# Reading a nanobody interface one mutation at a time

The target is a phosphotyrosine protein phosphatase I domain-containing protein from Mycobacteriales.

Target sequence: MRILFVCTGNICRSPTAERLADAHAISGLHTESAGIHAVVGHPIETTAAAVLESMGADSKNFSARRFVPAMAKDADLILTMTLEQRASVLSQAPMALRKTFTLTEAASLVESGARTVPELSAARPRIRVPAADILDPIGGDAEVFKATANAIAGSLSTLLSGLAI

Starting nanobody, numbered sequentially along the chain: EVQLVESGGGLVQPGGSLRLSCAASGFPFQFHQMSWVRQAPGKGLEWVATIGILDDDTDYVDSVKGRFTISRDNAKKSLYLQMNSLRAEDTAVYYCANLVGIRGLIAYRGQGTLVTVSS

Every structure here is computed, and every binding outcome is inferred from those models rather than measured.

## 1. G101H

Does G101H make the nanobody a better or a worse binder? A worse one, the prediction says. The mutation puts a bulky ring in place of a flexible CDR3 glycine. Neither this candidate nor the starting design docks reliably in the models, so contacts cannot explain the drop.

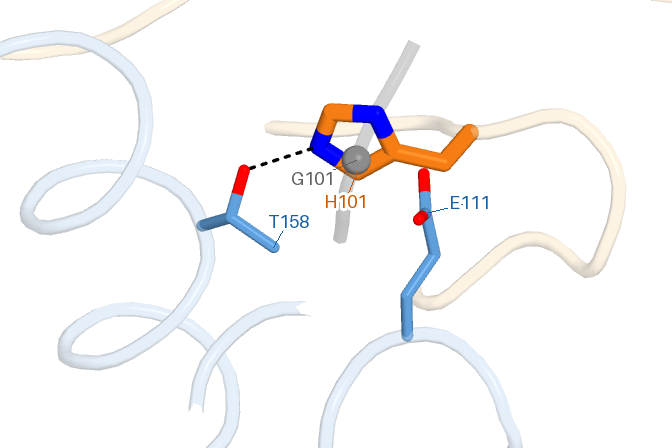
G101H near target E111 and T158, with the old side chain in gray, the new one in orange and target residues in blue. Each close-up shows one of several predicted models, with close polar atoms joined by dashes; the text counts only contacts that most of the models share.

## 2. P28Y

What happens to binding when the nanobody carries P28Y? It is predicted to deteriorate. Tyrosine replaces a rigid CDR1 proline with a large aromatic group, but there is no dependable interface to interpret. The starting design remains the parent sequence, the best so far and the base for the next mutation.

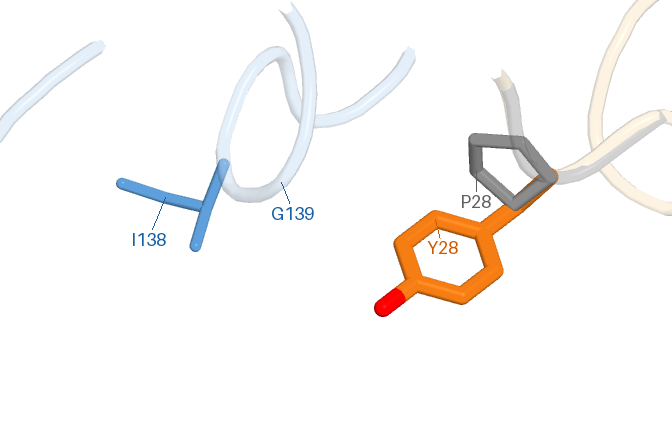
P28Y near target I138 and G139, with the old binder laid onto the new pose.

## 3. L54E

Where does the L54E candidate land relative to the parent sequence? Below it in the computed ranking. A greasy CDR2 side chain becomes negatively charged, though with the docking unresolved, its partners on the target are unknown.

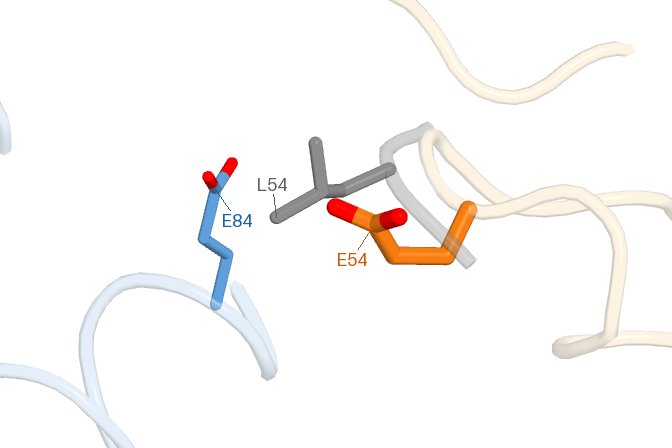
L54E near target E84, with the old binder superimposed on the new pose.

## 4. D55T

Does D55T sacrifice binding strength? Yes, predicted strength falls. Threonine removes a negative charge from CDR2 and adds a branch next to the backbone. The binder's placement is too uncertain to tell which change matters.

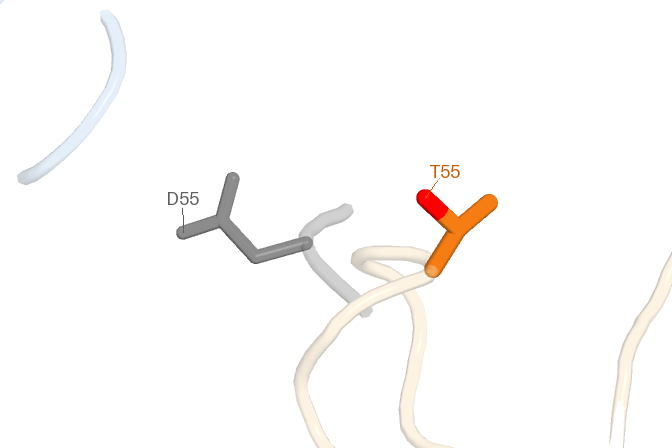
D55T, with the old binder overlaid on the new pose and no target residue near enough to draw.

## 5. L105R

Is L105R favorable or unfavorable for binding? It is predicted to be unfavorable. A CDR3 leucine gives way to a long, positively charged arginine, and the candidate still finds no convincing place on the target.

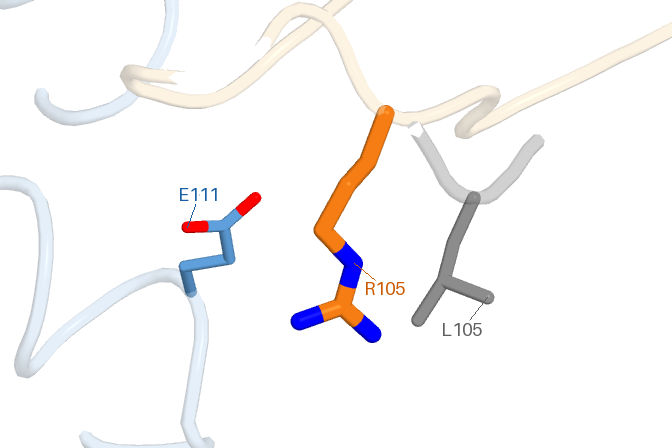
L105R near target E111, with the old binder laid onto the new pose.

## 6. R103Q

What does R103Q do to affinity for the target? It lowers the expected affinity. Glutamine keeps this CDR3 position polar while removing its positive charge, but the models are too unsettled to point to a lost salt bridge.

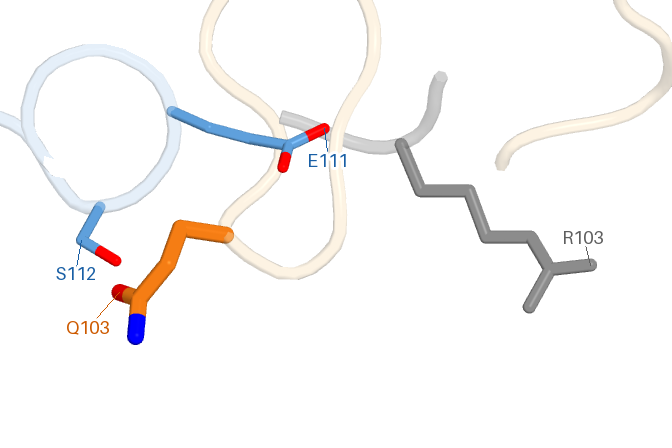
R103Q near target E111 and S112, with the old binder overlaid on the new pose.

## 7. L54V

Does L54V give a better or a worse binder? A worse one, as modelled. Valine keeps this CDR2 position hydrophobic but has less reach. Since glutamate also ranks below leucine, both shape and chemistry may matter, although no trustworthy contacts back that inference.

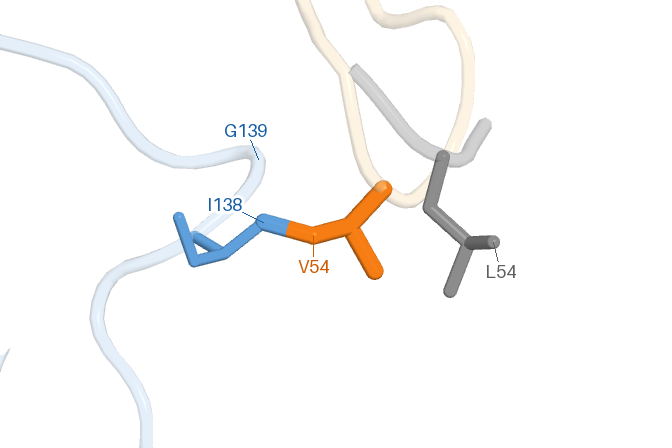
L54V near target I138 and G139, with the old binder superimposed on the new pose.

## 8. I102Y

How does binding respond to I102Y? It is predicted to stay about level. Trading isoleucine for an aromatic ring in CDR3 leaves the docking as uncertain as before. The mutation is not kept, and the parent sequence is still the starting design.

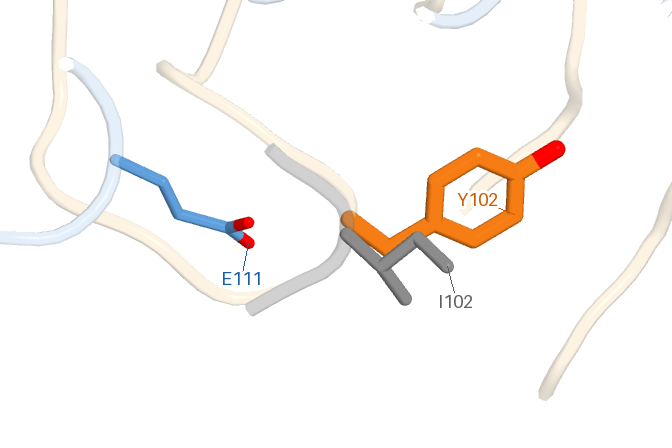
I102Y beside target E111.

## 9. F31T

Where does F31T place relative to the parent sequence? The prediction puts it below. A large hydrophobic ring in CDR1 becomes a small polar side chain, and no well-defined complex emerges to explain the result.

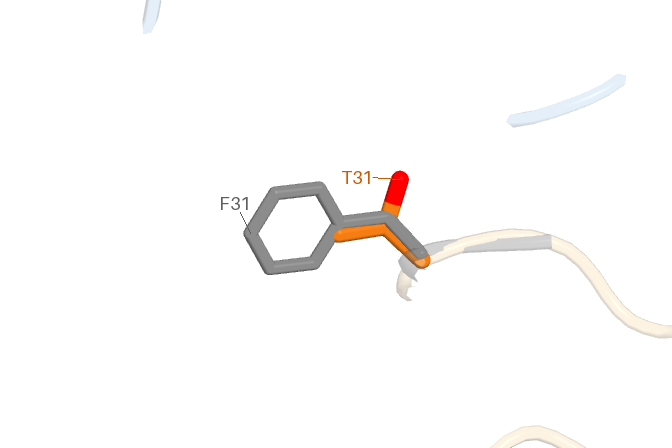
F31T, with the old binder laid onto the new pose and no target residue close enough to show.

## 10. F31L

Does F31L cost binding strength? No, predicted strength improves, and this candidate becomes the parent sequence. With phenylalanine the nanobody has no reliable placement. With leucine it settles onto the target, and L31 in CDR1 rests against the helical target residues A23 and H24.

Threonine's poorer showing suggests that simply shrinking this side chain is not enough. Leucine may suit the spot because it stays hydrophobic while fitting more easily than a flat, rigid ring.

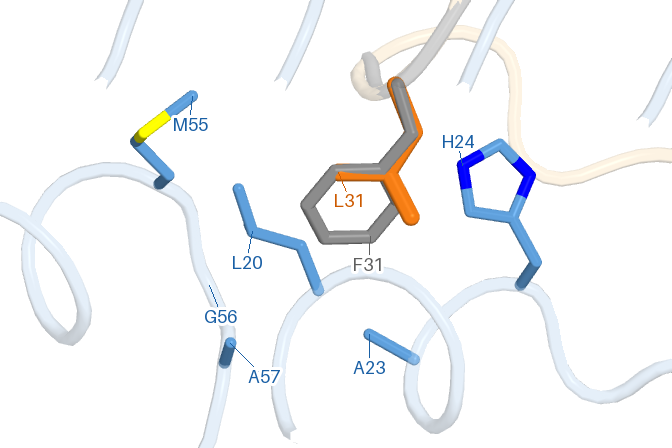
F31L among target L20, A23, H24, M55, G56 and A57.

## 11. P28A

Is P28A favorable or unfavorable for binding? Favorable, by prediction, and it is carried forward with F31L. Both proline and alanine at this CDR1 position touch target H24, but the binder's nearby H32 gains packing against target S157.

Releasing proline's backbone constraint may let the loop sit more snugly. Tyrosine also removes that constraint yet ranks worse, on an earlier parent sequence, so small size may matter too.

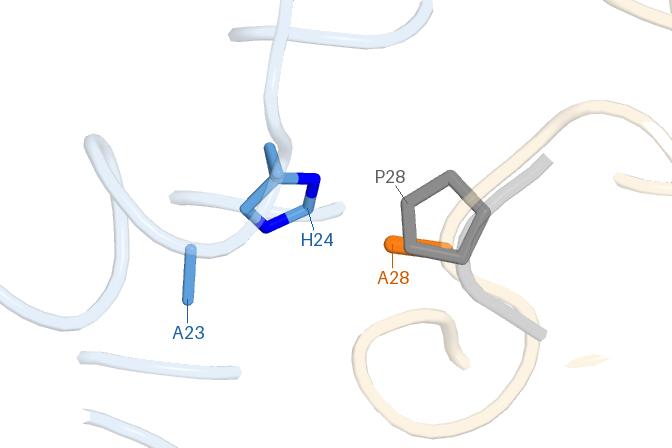
P28A beside target A23 and H24.

## 12. V100G

What does V100G do to affinity? It lowers the computed affinity, so valine stays. In CDR3, V100 nestles against target V110, S161 and G162, whereas glycine holds no lasting contact. The hydrogen bond from binder Q33 to target T158 also disappears. Removing the side chain probably leaves a gap in the interface and loosens the loop.

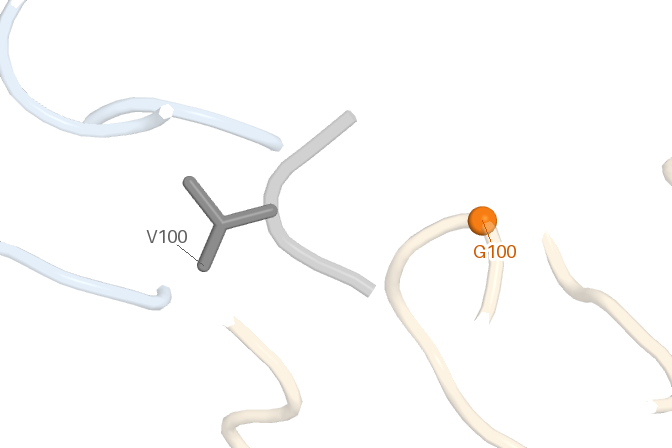
V100G, with the old binder overlaid on the new pose and no target residue within drawing range.

## 13. L105R

With F31L and P28A in place, does L105R make a better or a worse binder? A worse one in the prediction, so leucine is retained. L105 only grazes target R115, while arginine forms a hydrogen bond to target S161. Elsewhere in CDR3, the backbones of G101 and R103 gain hydrogen bonds to target T158 and E111, respectively.

Meanwhile, binder H32 loses its hydrogen bonds to target H24 and S161, and the backbone of binder Q33 loses its bond to target S157. The gains in CDR3 appear not to repay the losses in CDR1.

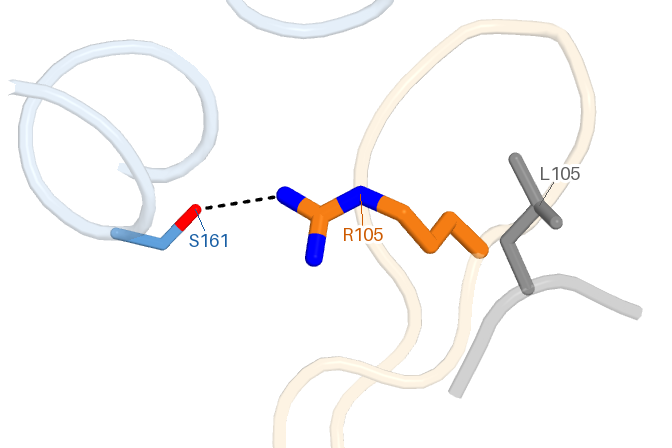
L105R near target S161, with the old binder superimposed on the new pose.

## 14. Q33L

What happens to binding with Q33L? It is expected to improve, and the mutation joins the parent sequence. This CDR1 position keeps its backbone hydrogen bond to target S157 but gives up the side-chain bond to target T158.

No new contact accounts for the gain. One possibility is that glutamine's hydrogen bond does not cover the cost of pulling its polar amide out of water, a cost leucine avoids.

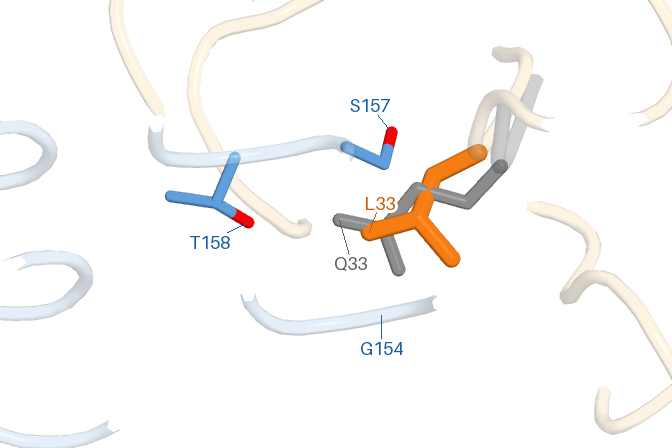
Q33L beside target G154, S157 and T158.

## 15. L54F

Where does the L54F candidate stand against the parent sequence? Below it, according to the models. In CDR2, L54 lies against target M55, A149 and N150, and its backbone forms a hydrogen bond to N150. Phenylalanine still touches M55 and N150 and reaches target K146, but loses A149 and the backbone bond.

The neighboring binder residue D55 also loses its hydrogen bond to target N150. The larger ring plausibly nudges the loop out of bonding position, and leucine is kept.

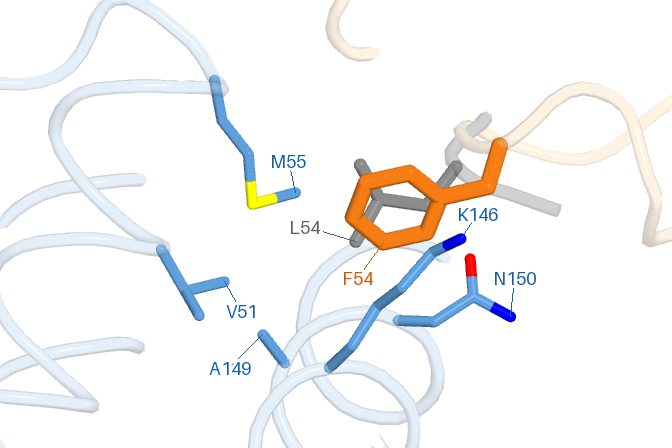
L54F among target V51, M55, K146, A149 and N150.

## 16. L105R

On the parent sequence that includes Q33L, does L105R sacrifice binding strength? No, modelled strength improves, and the mutation is kept. Where leucine merely brushes target R115, the CDR3 arginine forms a hydrogen bond to the backbone of target V110. That apparently outweighs having its positive charge near that of R115.

The parent sequence differs from the one behind candidate 13 only by Q33L, so the effect of arginine depends on position 33. Here it bonds to V110 instead of S161, which may spare the CDR1 hydrogen bonds.

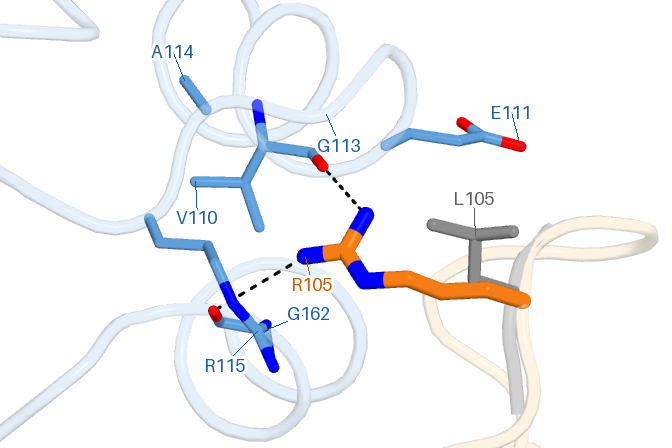
L105R among target V110, E111, G113, A114, R115 and G162.

## 17. L54D

What does L54D do to the nanobody's affinity? It lowers predicted affinity sharply, and the parent sequence stands. Binder L54 fits against target M55, K146, A149 and N150, with a backbone hydrogen bond to N150. Aspartate keeps no stable contact, the nanobody shifts on the target, and binder A28 parts from target H24.

A short, charged side chain is costly to bury and probably cannot fill leucine's place. Together with glutamate, valine and phenylalanine, it suggests a site selective for both hydrophobicity and shape.

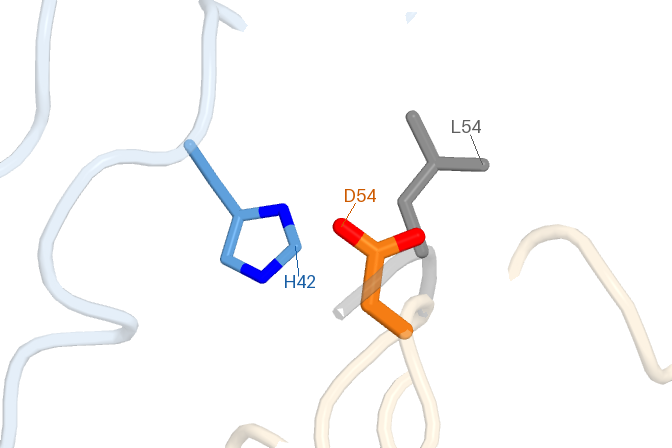
L54D near target H42, with the old binder laid onto the new pose.

## What this target wants from a binder

The best design is candidate 16, which carries P28A, F31L, Q33L and L105R. It ranks far above the start and has a confidently predicted interface.

Its sequence: EVQLVESGGGLVQPGGSLRLSCAASGFAFQLHLMSWVRQAPGKGLEWVATIGILDDDTDYVDSVKGRFTISRDNAKKSLYLQMNSLRAEDTAVYYCANLVGIRGRIAYRGQGTLVTVSS

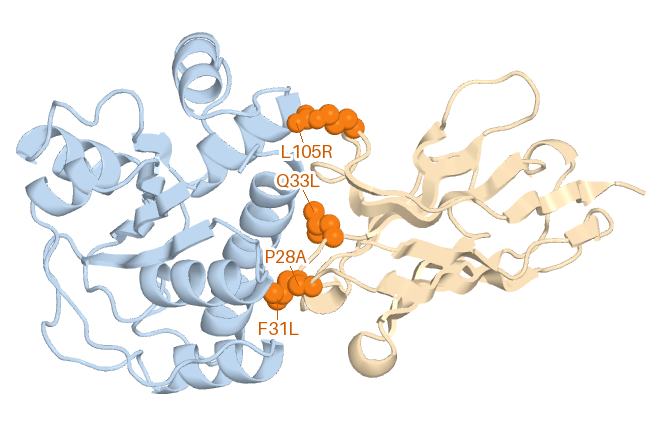
The final complex, with the target in pale blue, the binder in pale orange and side chains that differ from the start as orange spheres.

The predictions favor a binder that lays all three CDRs across a mostly helical surface. In CDR1, they prefer a small alanine at 28 against target H24, leucine at 31 against target A23 and H24, and leucine over glutamine at 33, whose backbone bonds to target S157. Binder H32 bridges target H24, S157 and S161 with hydrogen bonds.

In CDR2, they favor leucine at 54, seated against target M55, K146, A149 and N150, while binder D55 bonds to N150 and binder I53 touches target A153. In CDR3, they favor a hydrophobic valine at 100 against target V110, S161 and G162, with binder N98 and A107 also meeting S161. Arginine at 105 reaches the backbone of target V110, but helps only in the candidate that also has L33. The roles of binder H32, I53, N98 and A107 rest on modelled contacts alone, since none is mutated.

The predictions argue against acidic, shorter or aromatic side chains at 54, glycine at 100, and new CDR3 contacts that come at the expense of CDR1 hydrogen bonds. P28Y, F31T, D55T, G101H and R103Q are also disfavored, though that evidence comes from designs whose placement on the target is uncertain.